Q: The target is a response regulator from Geminicoccus: MRRVLLVEDETLVALLLEDMLDDLGFEVVEVASQLETALDLVERVAFDVAVLDVNLGGYIRSFPVADRLRLRGIPFIFATGHERSGLAIAYPGTPVVQKPFRRDELSEALQRALAKNRS

The starting nanobody is: EVQLVESGGGLVQPGGSLTLSCAASGSSISRYAMAWYRQAPGKKRELVAGITRTGRAHYMDSVKGRFTISRDNAKNSVYLQMNSLRAEDTAVYYCAALRYDPGGAVSEEYYWGQGTLVTVSS

A: All structures and binding changes here are computed predictions, not measurements.

Q: Numbering sequentially along each chain, binder E108 in CDR3 rests against target V13. Is E108N a good or bad idea for binding?

A: Neither, really. Predicted binding holds steady, and the start remains the reference. N108 only grazes target E10 and V13, suggesting that the charge here matters little.

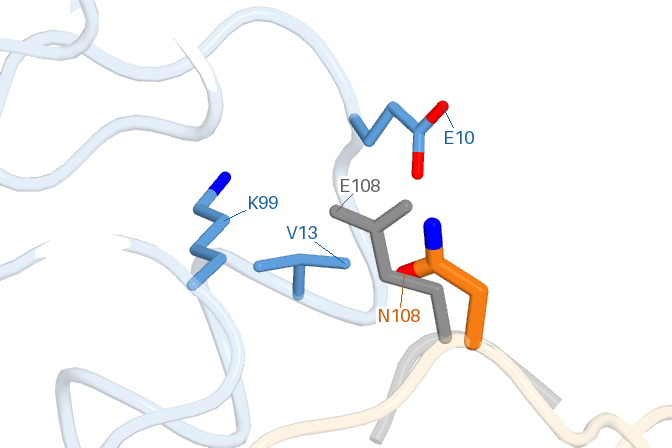
E108N near target E10, V13 and K99, with the old side chain gray, the new one orange and target residues blue. Dashes in these pictures mark polar contacts in a single prediction; a bond that most other predictions lack is treated as absent in the text.

Q: CDR3's A105 sits against target P100. Does A105P undermine the reference?

A: No, it keeps pace in the model, but is not adopted. Proline meets the same target residue, and its rigidity apparently adds nothing.

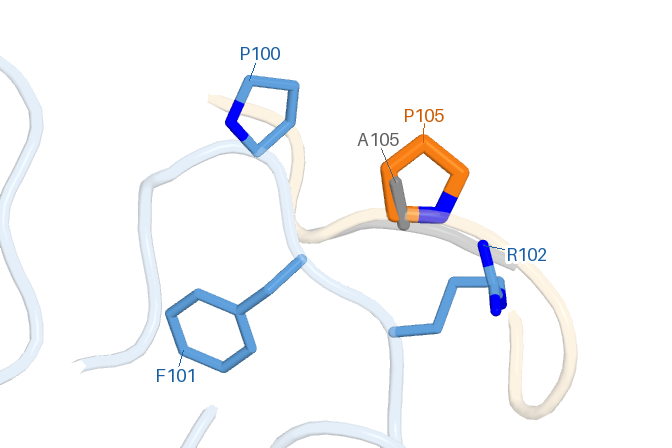
A105P beside target P100, F101 and R102.

Q: CDR3's S107 brushes target L16. Would ordering S107I give me a better binder?

A: No, a worse one is predicted. No reliable pose emerges, so I can only infer that a bulky, branched side chain fits poorly here.

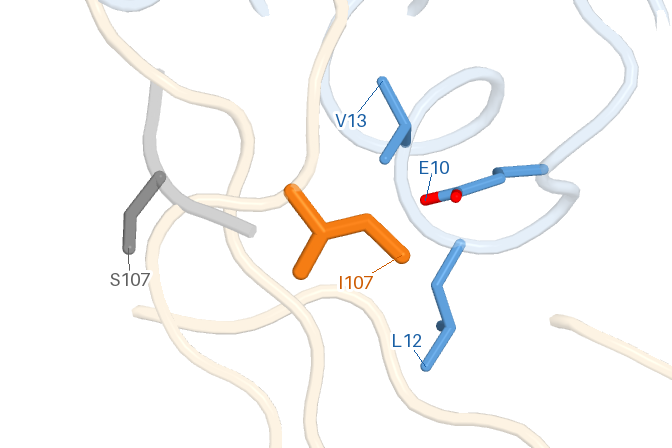
S107I overlaid on the earlier pose, near target E10, L12 and V13.

Q: CDR2's T52 nestles against target L15 and E18. Good idea or bad, T52A?

A: Bad idea; predicted binding drops. The binder's placement becomes uncertain, perhaps because alanine is too small to cover that patch of helix.

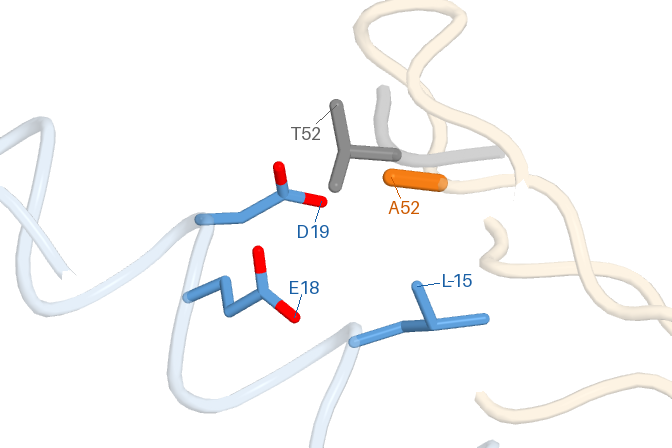
T52A with target L15, E18 and D19.

Q: CDR2's T54 skims target D19 and D22. Does T54G undercut what already works?

A: No, it builds on it, improving predicted binding and becoming the reference. G54 makes no steady contact, but binder R53 gains a salt bridge to target D22 and a hydrogen bond to the target's D19 backbone, while framework L47 reaches target L12. In exchange, binder H58 loses its hydrogen bond to target E18, and binder L98 loses some packing. Glycine's flexibility may let the loop settle against the acidic residues.

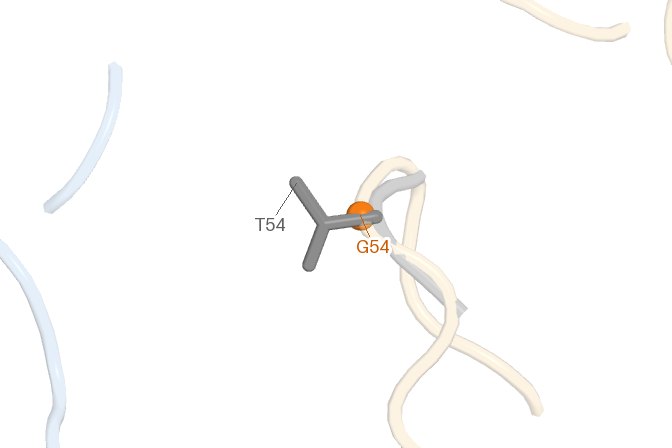
T54G, with the old binder overlaid on the new pose.

Q: T52 contacts target L15 and E18, while CDR3's G103 has no steady partner. Would T52D with G103Y give me a better binder?

A: No, a far worse one is expected, with no dependable pose. Aspartate may repel target E18 and D19, or tyrosine may crowd the loop; their effects cannot be separated.

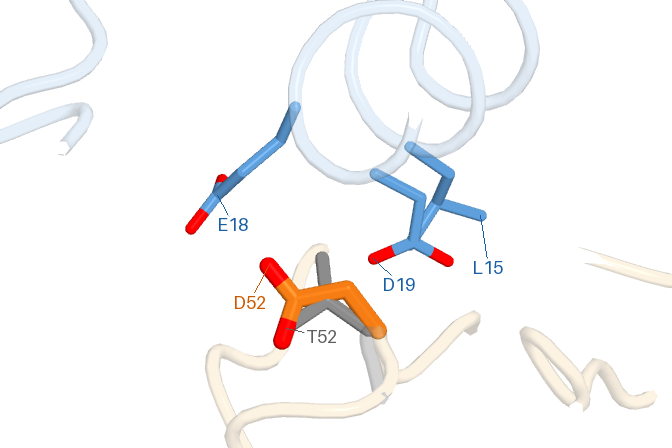
T52D overlaid on the earlier pose, near target L15, E18 and D19.

Q: CDR2's R53 forms salt bridges with target D19, D22 and D23. Is R53I a good idea?

A: A bad one; computed affinity falls. Isoleucine keeps the packing and backbone hydrogen bond to target D19, but the salt bridges vanish and the pose shifts. This acidic patch seems to prefer a positive partner.

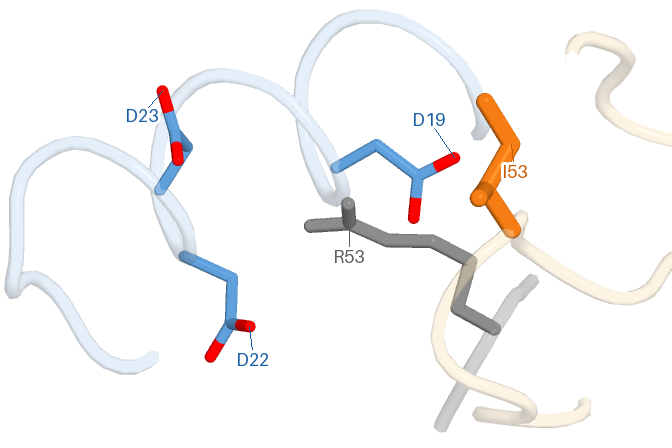
R53I facing target D19, D22 and D23.

Q: Back at T52, against target L15 and E18, does T52S undermine the reference?

A: Yes, modelled binding weakens, and the pose is uncertain. Serine keeps the hydroxyl but lacks threonine's methyl branch, as do alanine and aspartate, so that shape probably matters.

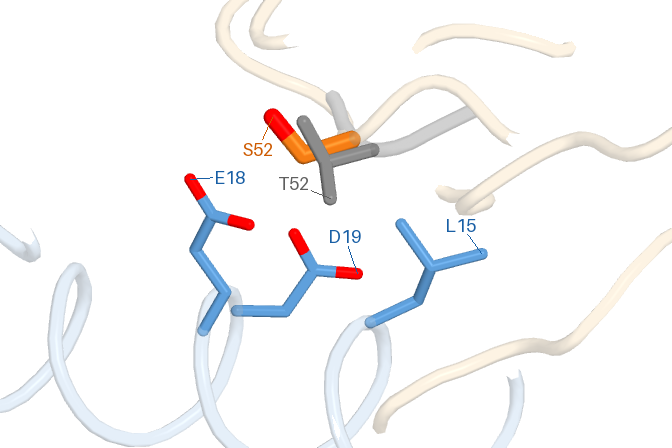
T52S with target L15, E18 and D19.

Q: In CDR3, G103 has no lasting contact and G104 grazes target R102 and R103. Is G103S plus G104P a good or bad idea?

A: Bad; predicted binding drops sharply, leaving no trustworthy pose. The loop may need backbone angles that glycine allows, though neither mutation can be blamed individually.

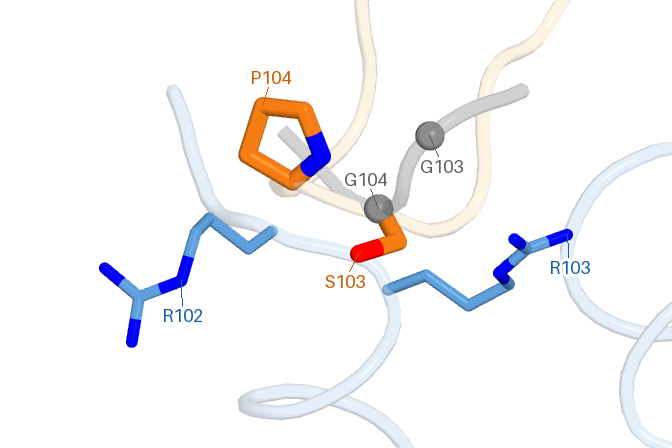
G103S and G104P overlaid on the earlier pose, near target R102 and R103.

Q: CDR2's R56 forms a salt bridge with target E18, touches target V31 and hydrogen-bonds to the target backbone at V28 and V29. Does R56P undermine binding?

A: Yes, severely, in the prediction. No clear pose remains. Proline cannot supply those polar interactions and may also distort the loop.

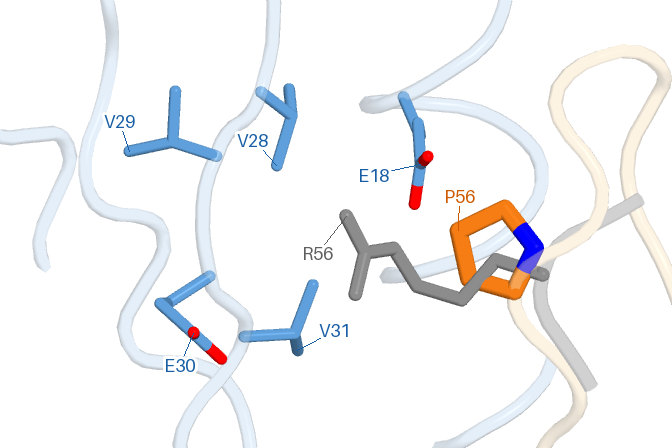
R56P overlaid on the earlier pose, near target E18, V28, V29 and V31.

Q: CDR2's Y59 lightly touches target T11. Would ordering Y59E get me a better binder?

A: No, a much worse one is predicted, without a reliable pose. So faint a contact does not explain the loss; tyrosine might support the nanobody's own structure.

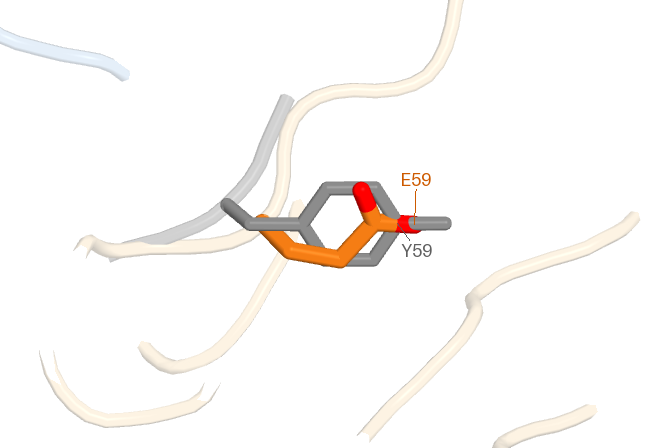
Y59E overlaid on the earlier pose.

Q: CDR3's V106 lies against target M20 and F101. Good idea or bad, V106I?

A: Bad here; computed binding declines. Isoleucine adds packing with target L16 and L17 and a backbone hydrogen bond with target F101. However, binder R53 loses its bonds to target D22 and the D19 backbone, and binder R56 releases target V29. Those losses may outweigh the local gain.

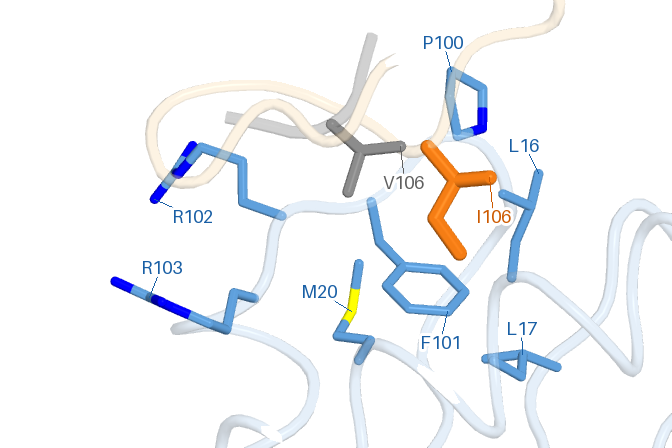
V106I among target L16, L17, M20 and F101.

Q: CDR2's I51 brushes target L15, and CDR3's R99 brushes target L16. Does I51F with R99Y set the reference back?

A: Yes, predicted binding weakens. Neither new ring holds the target steadily, and the pose shifts: binder A33 and A35 meet target L12, while binder R53 loses its backbone hydrogen bond to target D19. Either ring could be displacing the loops.

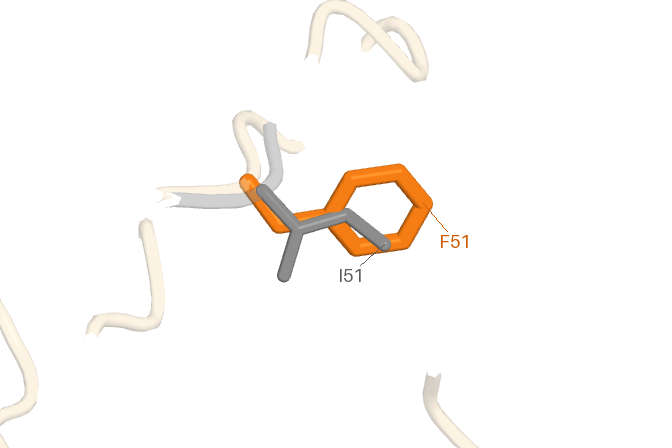
I51F, with the old binder overlaid on the new pose.

Q: R56 engages target E18, V28, V29 and V31, and Y59 skims target T11. Would R56K with Y59H bind better?

A: No, far worse in the model, with no convincing pose. Lysine keeps the charge but lacks arginine's broad hydrogen-bonding head. That may matter, although losing Y59 could also be responsible.

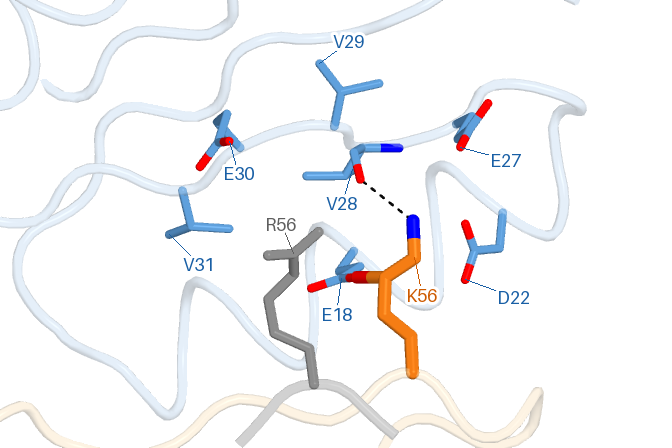
R56K near target E18, D22, V28 and V29.

Q: CDR3's Y110 grazes target L12 in the reference. Is Y110E a good or bad idea?

A: Good idea; predicted affinity rises, and it joins T54G in the reference. E110 has no steady contact, while binder T52 loses target L15 and binder V106 loses target F101. The contacts do not explain this gain.

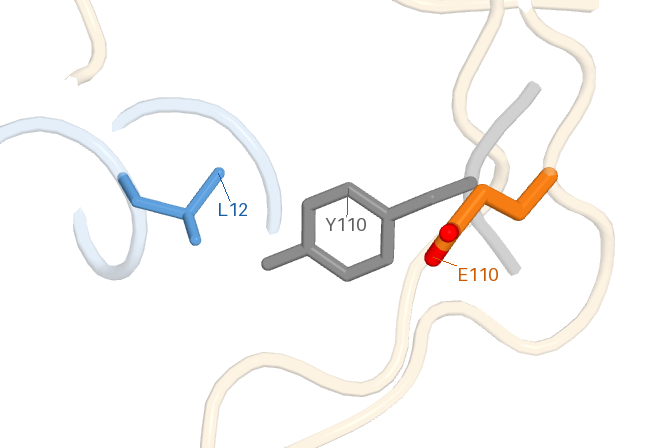
Y110E beside target L12.

Q: CDR1's M34 just reaches target L15, and V106 now lacks a steady partner. Does M34V with V106I undermine the reference?

A: No, it builds on it: predicted binding improves, and both are kept. In a shifted pose, I106 presses against target L16, L17 and M20, while V34 brushes target L12 and L15. Binder A33 and R53 gain packing with target L16, though R53 loses its salt bridge to target D19. Since V106I alone hurts in the earlier round, its fit plausibly depends on M34V, Y110E or both.

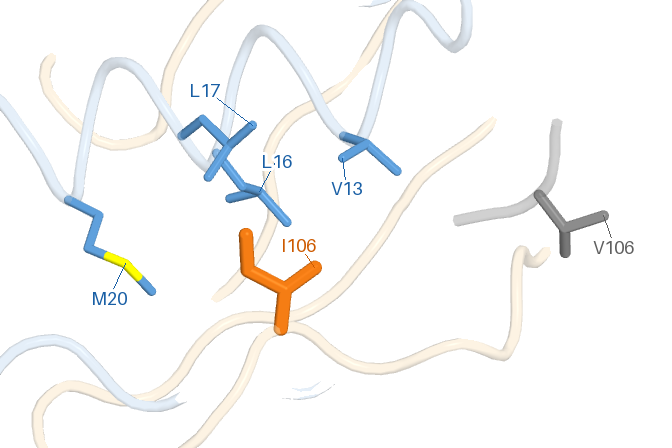
V106I near target V13, L16, L17 and M20, with the old binder overlaid on the new pose.

Q: Which design ranks best overall?

A: The one carrying M34V, T54G, V106I and Y110E, which has a confidently modelled interface and far better predicted binding than the start: EVQLVESGGGLVQPGGSLTLSCAASGSSISRYAVAWYRQAPGKKRELVAGITRGGRAHYMDSVKGRFTISRDNAKNSVYLQMNSLRAEDTAVYYCAALRYDPGGAISEEEYWGQGTLVTVSS

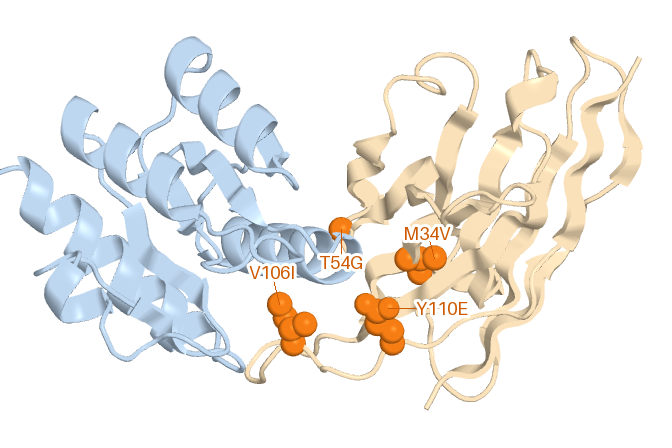
The final complex, with the target pale blue, the binder pale orange and side chains that differ from the start as orange spheres.

Q: What does this target want from a binder?

A: The predictions favor nonpolar cover for its helical patch of L12, V13, L15, L16, L17 and M20, supplied largely by binder A33, L98, Y100 and I106, with isoleucine favored only alongside V34 and E110. At the edges, binder L47 meets target T11, and binder A105 meets target P100 and F101.

Beside the target's acidic E18, D19 and D22, they favor arginines at binder positions 53 and 56, threonine at 52 and glycine at 54, with binder H58 hydrogen-bonding to target E18. In the binder, they disfavor shrinking T52, replacing either arginine or Y59, putting isoleucine at 107, and the paired changes that remove CDR3 glycines or add rings at 51 and 99.